# A nanobody against a cysteine methyltransferase

The target is a cysteine methyltransferase from a Candidatus Fermentithermobacillaceae bacterium, and the sequence used here may be one domain of the protein.

Target sequence: MFADIFEIVKQVPPGMVTTYGRIAQMAGYYGASRMVGRAMSEAPPGLPCHRVVNAQGRIAPCWPEQRALLEAEGVSFKANGCVDLAKHLW

Starting nanobody (VHH): QVQLQESGGGLVQAGGSLRLSCVASGRTSSLIYMVWFRQAPGKERKFVAAILGETTYYAESVKGRFTISRDNAKNTVHLQMNSLKPEDTAVYYCHSRDLRSRENYWGKGTQVTVSS

Predicted complex (target, then binder):
Amino acid sequence: MFADIFEIVKQVPPGMVTTYGRIAQMAGYYGASRMVGRAMSEAPPGLPCHRVVNAQGRIAPCWPEQRALLEAEGVSFKANGCVDLAKHLW
Amino acid sequence: QVQLQESGGGLVQAGGSLRLSCVASGRTSSLIYMVWFRQAPGKERKFVAAILGETTYYAESVKGRFTISRDNAKNTVHLQMNSLKPEDTAVYYCHSRDLRSRENYWGKGTQVTVSS
């Protein structure tokens, strides 16, 4: 179902993030970033879902610990609240 | 359809220890992260610690003093709090997010009061 998406997400190292669009591209689902978003809602236990952000580096709405998890891994944020993708994009 | 229930709070002298527990019930298989937050009077809830699988995360203010652990057989998460300080005084909340439904579940909180 979404196993190839999950395998890509598993490989994102601590301290880095990736985007829904990049996962879609790596999995061969060009233009299907929404499908990746849906796949993340079915993530198996232990998957580092907090390391996936949107194209601008925006974290998920209403996920109160996501930023804290990323910061604990050394991820920095810009003043607008987005991840600094120049430093952390995988 | 998830309920979180905290226990283990109380009054303790500075330098003392407490062990908080959070028991999850209901449809718990879709809960990936188990998280502790705390809220001091008049302040926002702040992240304390989280566990994902075997990986643990801590706020800088509690590193080295607090330990989060999980007992998957009992759907229970613990927060061992050592070397407690008056600034640790807060209501401690257990939290988890069901990524499938995007629901945020919160316990009712347990009060921790650290006196000097």
């Amino acid at each position: 179902m979404f196993a190839d998406i999950f395998e890509i997400v598993k490989q994102v190292p601590p301290g880095m993030v990736t985007t829904y669009g990049r996962i879609a591209q790596m999995a061969g689902y060009y233009g299907a970033s929404r499908m990746v978003g849906r796949a993340m809602s079915e993530a198996p236990p232990g998957l580092p879902c907090h390391r996936v952000v949107n194209a601008q580096g925006r974290i998920a709405p209403c996920w109160p610990e996501q930023r804290a998890l990323l910061e604990a891994e050394g991820v920095s944020f810009k003043a607008n609240g987005c991840v600094d993708l120049a430093k952390h994009l995988w | 359809q998830v309920q979180l229930q905290e226990s283990g709070g109380g009054l303790v002298q500075a330098g003392g220890s407490l062990r908080l527990s959070c028991v999850a019930s209901g449809r718990t298989s879709s809960l990936i992260y188990m998280v502790w937050f705390r809220q001091a009077p008049g302040k926002e809830r702040k992240f304390v610690a989280a566990i994902l699988g075997e990986t643990t995360y801590y706020a800088e203010s509690v590193k080295g003093r607090f330990t989060i652990s999980r007992d998957n057989a009992k759907n229970t998460v613990h927060l061992q709090m050592n070397s407690l300080k008056p600034e640790d005084t807060a209501v401690y909340y257990c939290h988890s997010r069901d990524l499938r439904s995007r629901e945020n579940y919160w316990g009712k909180g347990t009060q921790v009061t650290v006196s000097s």

The site is built largely from two target loops, A43 to R51 and P61 to P64. They are flanked by helical residues, G37, M40 and S41 in one stretch and E65, A68, L69, A72 and E73 in another. Residues are numbered sequentially along each chain, so nanobody positions do not follow a standard antibody scheme.

All structures and outcomes here come from computational prediction, and none has been tested by experiment. Each variant is made from the working design, the best one so far, and compared with it.

## The contacts around target H50 and E65

The first variant pairs L52->H in CDR2 with N104->L in CDR3. Binder L52 rests against target G46, while binder N104 hydrogen bonds to the backbone of target C62. The result is a large predicted loss, and the edits are dropped. The complex has no reliable modelled arrangement, so there are no new contacts to read. Leucine cannot make the side-chain hydrogen bond that asparagine does, which may matter, but the two edits cannot be judged separately.

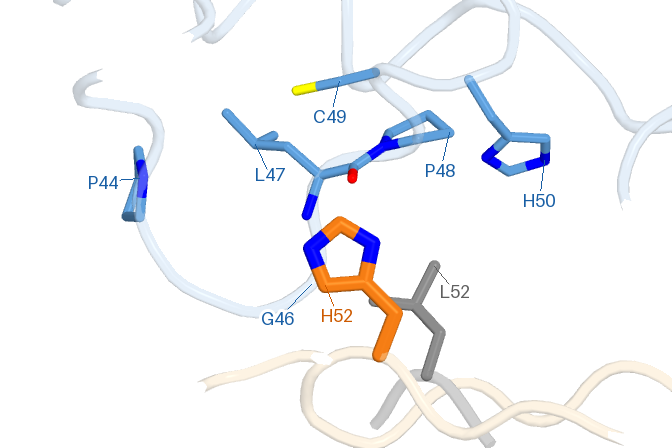
L52->H near target P44 and G46 to H50, with the old side chain in gray, the new one in orange and target residues in blue. Dashes in these pictures mark polar contacts in a single prediction; the discussion ignores those that don't recur across predictions.

Y33->I changes a well-connected residue in CDR1. The tyrosine hydrogen bonds to the backbone of target C49 and H50 and to the H50 side chain, and it lies against H50, W63 and L69. This edit is predicted to impair binding severely, and no dependable pose emerges. Isoleucine is shorter, branched and without a polar group, so it probably cannot replace the tyrosine's contacts or offer a hydrogen bond of its own.

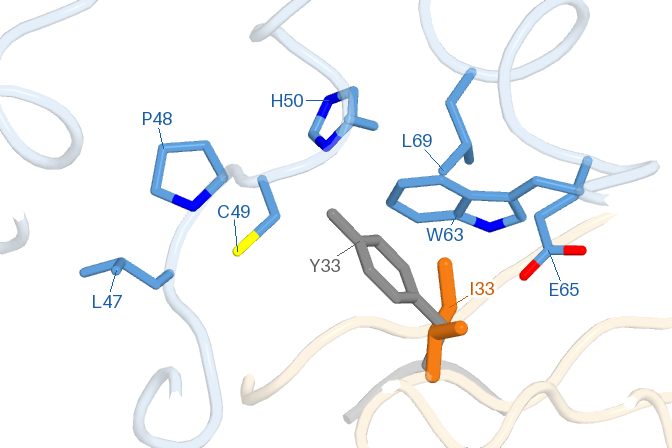
Y33->I among target C49, H50, W63, E65 and L69.

Y58->F removes the hydroxyl from a CDR2 tyrosine that only grazes target A72. Predicted binding is essentially unchanged, and the working design keeps Y58. The phenylalanine brushes A72 just as lightly, suggesting that the hydroxyl adds little at this edge of the interface.

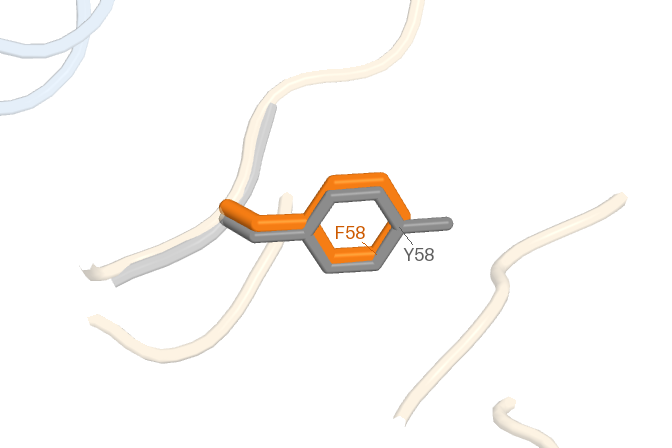
Y58->F, with no target residue near enough to be drawn.

V35->A in CDR1 comes together with R100->A in CDR3. Binder V35 sits against target E65, and binder R100 has only a glancing contact with target S41. Predicted binding is sharply reduced, with no trustworthy placement of the nanobody. Trimming the valine could leave a gap beside E65, but removing the arginine also takes away a positive charge, and either could be responsible.

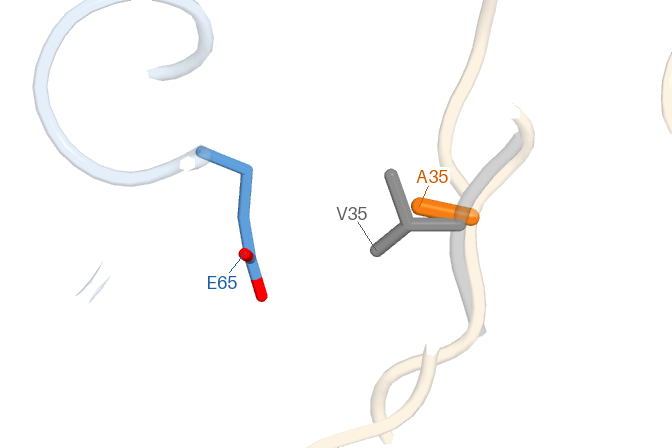
V35->A beside target E65, with the variant laid onto the earlier design's pose.

Y33->N puts a small amide in place of the ring that bonds to target C49 and H50 and touches W63 and L69. Here predicted binding is about the same, and the tyrosine stays. The asparagine gives up the old contacts and hydrogen bonds to target E65 instead. Elsewhere, binder L52 trades target G46 for L69, and binder L99 trades W63 for S41. The new bond and this rearrangement may offset what is lost, an option that isoleucine apparently lacks.

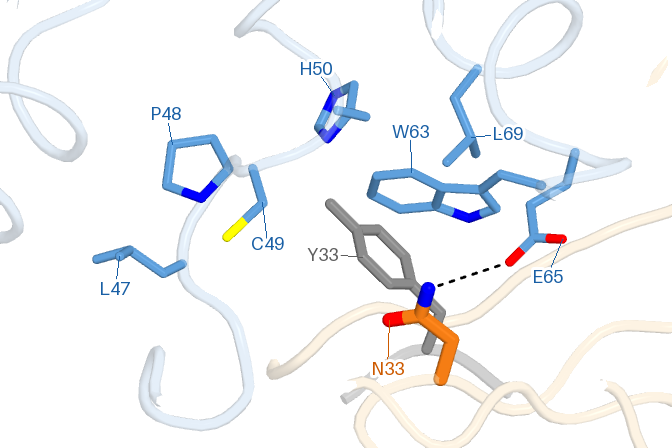
Y33->N among target C49, H50, W63, E65 and L69.

## The target's G46 to R51 stretch

The next variant combines S29->D with L52->R. Binder S29, in CDR1, has no consistent contact with the target, and L52 touches target G46. Together the edits give a predicted gain, and both enter the working design.

D29 still makes no lasting contact. R52 keeps the packing on G46, adds a hydrogen bond to its backbone, and extends along target P48 and H50. Arginine suits an exposed loop because its long stem can lie on the surface while its tip donates hydrogen bonds to backbone carbonyls. The gain comes even though it sits near the like charge of target R51. These contacts make R52 the likelier contributor, although neither edit is tested alone.

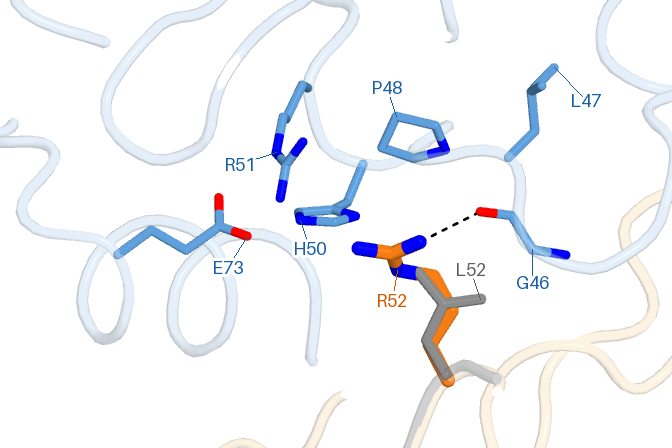
L52->R near target G46, P48, H50, R51 and E73.

## CDR3 at target C62 and W63

Binder R97 hydrogen bonds to the backbone of target C62 and lies against W63. Shortening it with R97->S is predicted to diminish binding. The serine only skims target C62 to E65, and seems too short to supply either the bond or the packing.

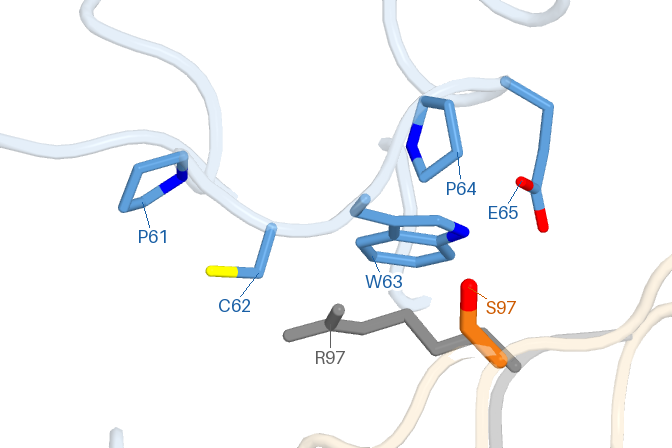
R97->S next to target P61 to E65.

R97->D reverses the charge of the same side chain that meets C62 and W63. A large predicted loss follows, and the model cannot settle on a pose. Aspartate normally cannot donate a hydrogen bond to a backbone carbonyl, and it would bring negative charge near target E65. That may be why it fares worse than serine.

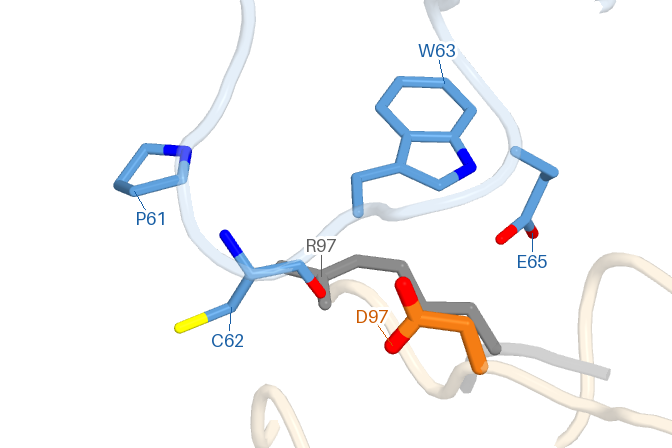
R97->D next to target P61, C62, W63 and E65.

With R97->T, a small branched residue takes the arginine's place against C62 and W63. Predicted binding is reduced, so R97 remains. Threonine does pack against W63, but it makes no bond to C62, which suggests that touching the tryptophan is not enough.

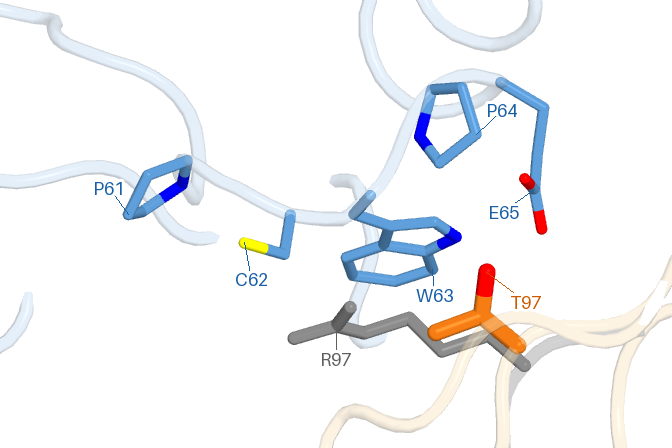
R97->T next to target P61 to E65.

## CDR1 at the target's A43 to P45 stretch

I32->R alters a CDR1 residue that touched target A43 in the starting design and now rests on P45. The edit is predicted to boost binding greatly, and it joins the working design. R32 hydrogen bonds to the backbone of A43 and runs along both P44 and P45. Prolines offer nonpolar rings for the arginine's stem, while the backbone offers a partner for its tip, and this combination plausibly explains the gain. Binder L99 meanwhile loses its contacts with target C49 and W63.

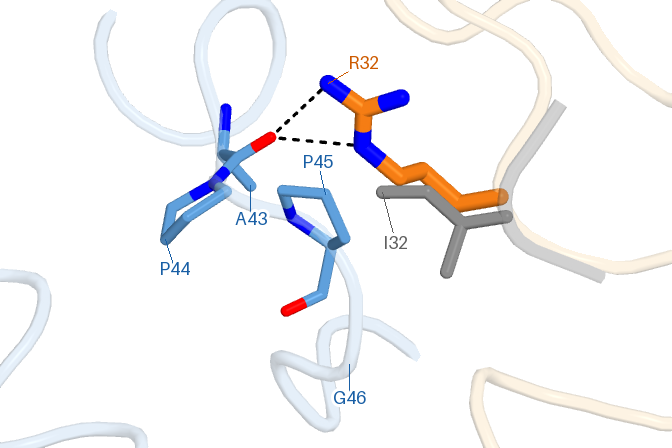
I32->R beside target A43, P44, P45 and G46.

R32->M then exchanges that arginine, with its bond to A43 and its packing on the prolines, for a long, uncharged side chain. This is predicted to impair binding markedly, and R32 is retained. The methionine lies against target C49 and W63 instead. Binder R52 gains backbone bonds to target P44 and L47 and packing on P45, but binder Y33 loses its backbone bonds to C49 and H50 and its packing on H50. Length alone seems insufficient at position 32, where the polar tip may help hold the neighbouring contacts in register.

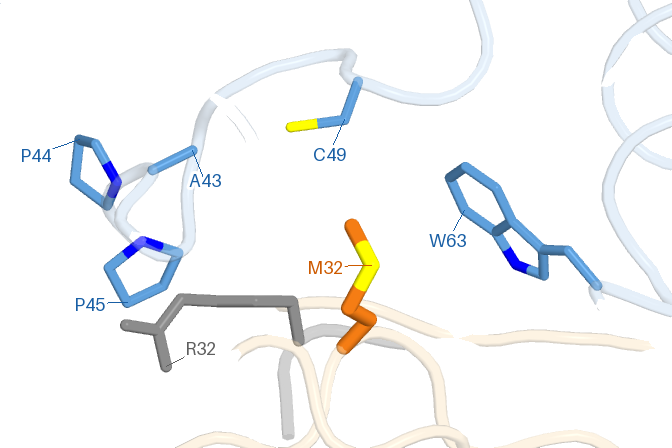
R32->M with target A43, P44, P45, C49 and W63.

## The surface around target C49, W63 and P64

Binder N104 bonds to the backbone of target C62 and, in the working design, also touches P64. N104->Y brings a large predicted loss and leaves no credible pose. A tyrosine ring is probably too bulky here, and its hydroxyl lies too far out to stand in for the amide. This single edit makes it plausible that N104->L contributed to the earlier loss, though it does not clear L52->H.

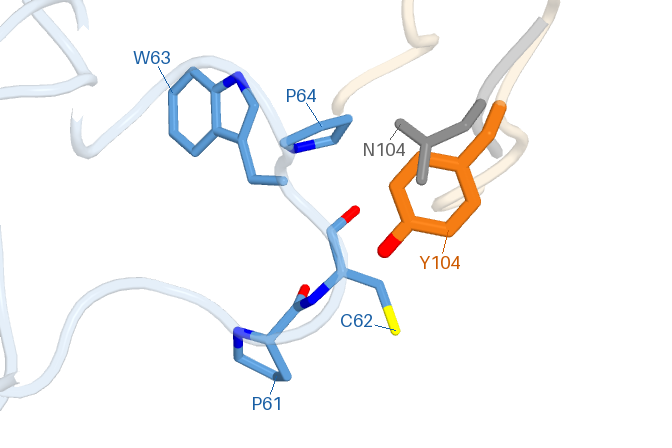
N104->Y near target P61 to P64, with the variant laid onto the earlier design's pose.

Y33->Q tries a longer amide at the position that bonds to target C49 and H50 and packs on H50, W63 and L69. Predicted binding is greatly reduced, and the nanobody's placement becomes uncertain. Since asparagine was tolerated, losing the ring cannot be the whole explanation. Glutamine's extra methylene may misplace the amide for a bond to E65, but the working design has also changed since asparagine was tried, so the comparison is imperfect.

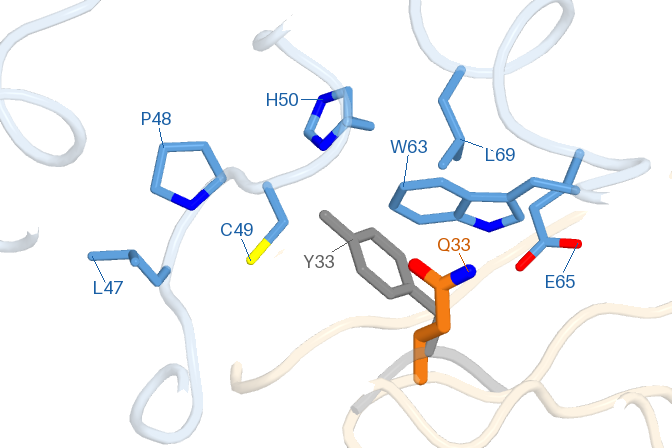
Y33->Q among target C49, H50, W63, E65 and L69, with the variant laid onto the earlier design's pose.

L99->F enlarges a CDR3 residue that at this stage packs against target S41. The edit is predicted to improve binding and is carried forward. F99 lies against target C49 and W63, the contacts that leucine lost when R32 arrived. The larger, flat ring probably reaches this nonpolar patch more easily, and it is a natural partner for both a cysteine sulfur and a tryptophan.

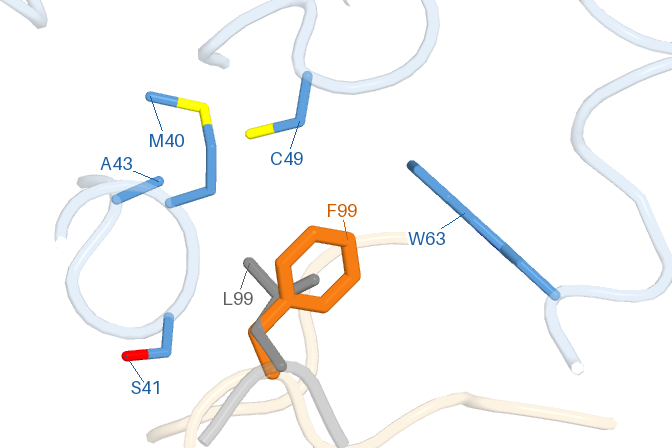
L99->F with target M40, S41, A43, C49 and W63.

R97->Y offers an aromatic ring in place of the arginine that bonds to target C62 and packs on W63. The outcome is a predicted loss, and the edit is set aside. Tyrosine packs against both residues but forms no backbone bond, and binder N104 loses its contact with target P64. None of the replacements at 97 shows that bond, so it, the positive charge, or both are the likely basis of arginine's advantage.

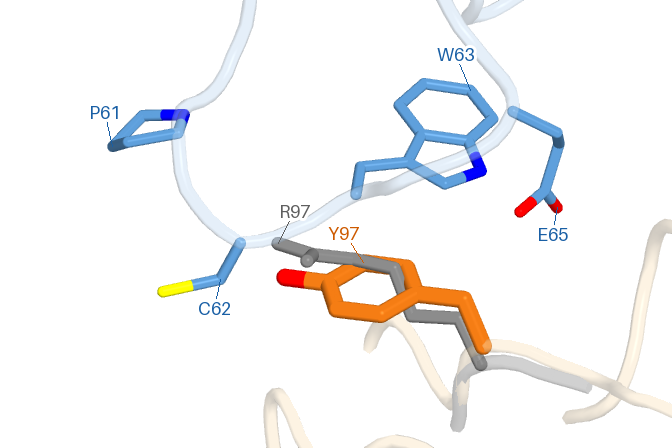
R97->Y next to target P61, C62, W63 and E65.

V35->L adds a carbon to the binder side chain that sits against target E65. It is predicted to diminish binding steeply, with no well-defined complex to inspect, and V35 stays. Leucine may crowd E65 or the surrounding binder residues. The earlier loss with alanine would also fit a snug space, although that variant carried another edit.

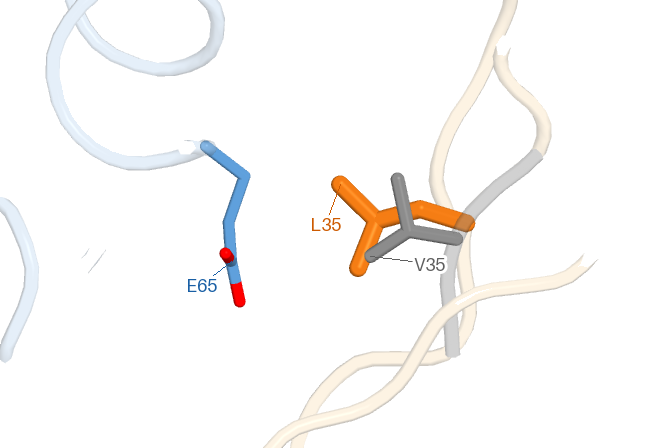
V35->L beside target E65.

## The resulting interface

The best design carries S29->D, I32->R, L52->R and L99->F. Its predicted binding is greatly improved over the start, and its interface is modelled with confidence.

Final sequence: QVQLQESGGGLVQAGGSLRLSCVASGRTDSLRYMVWFRQAPGKERKFVAAIRGETTYYAESVKGRFTISRDNAKNTVHLQMNSLKPEDTAVYYCHSRDFRSRENYWGKGTQVTVSS

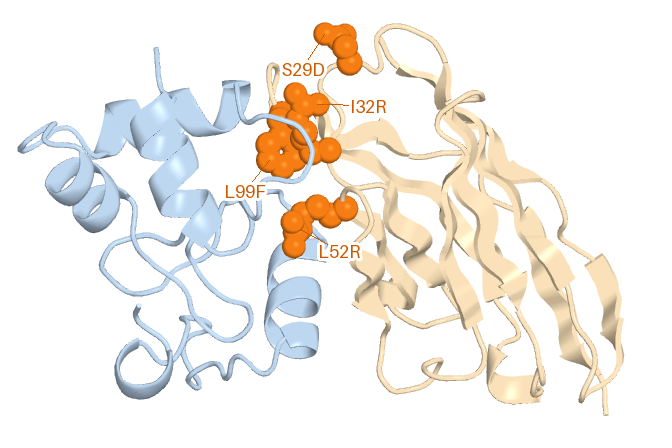
The whole final complex, with the target in pale blue, the binder in pale orange and the side chains that differ from the start as orange spheres.

Against this target, the predictions favor side chains that hydrogen bond to exposed loop backbone while packing beside it. Arginine does this at binder position 32, against target A43 to P45, and at 97, against C62 and W63. It does so at 52 too, against G46, though its benefit is seen only together with D29. Position 104 is best left as a compact asparagine bonding to C62.

For the nonpolar patch of target C49 and W63, the predictions prefer phenylalanine to leucine at binder position 99. Tyrosine at 33 links that patch to H50 and L69, and asparagine is the only substitute tried that holds level. Valine at 35 appears to be the size that fits against target E65.

Several binder residues support the modelled interface but were never varied. F37, F47, H95 and W106 cover the target's P64 to L69 region, with H95 bonding to E65. Y57 bonds to target E73, and R102 to the backbone of G37. At the rim, position 58 accepts either tyrosine or phenylalanine.

The predictions argue against giving up the arginine at 97, especially for an acid, and against a nonpolar side chain at 32. They also disfavor isoleucine or glutamine at 33, and extra bulk at 35 or 104.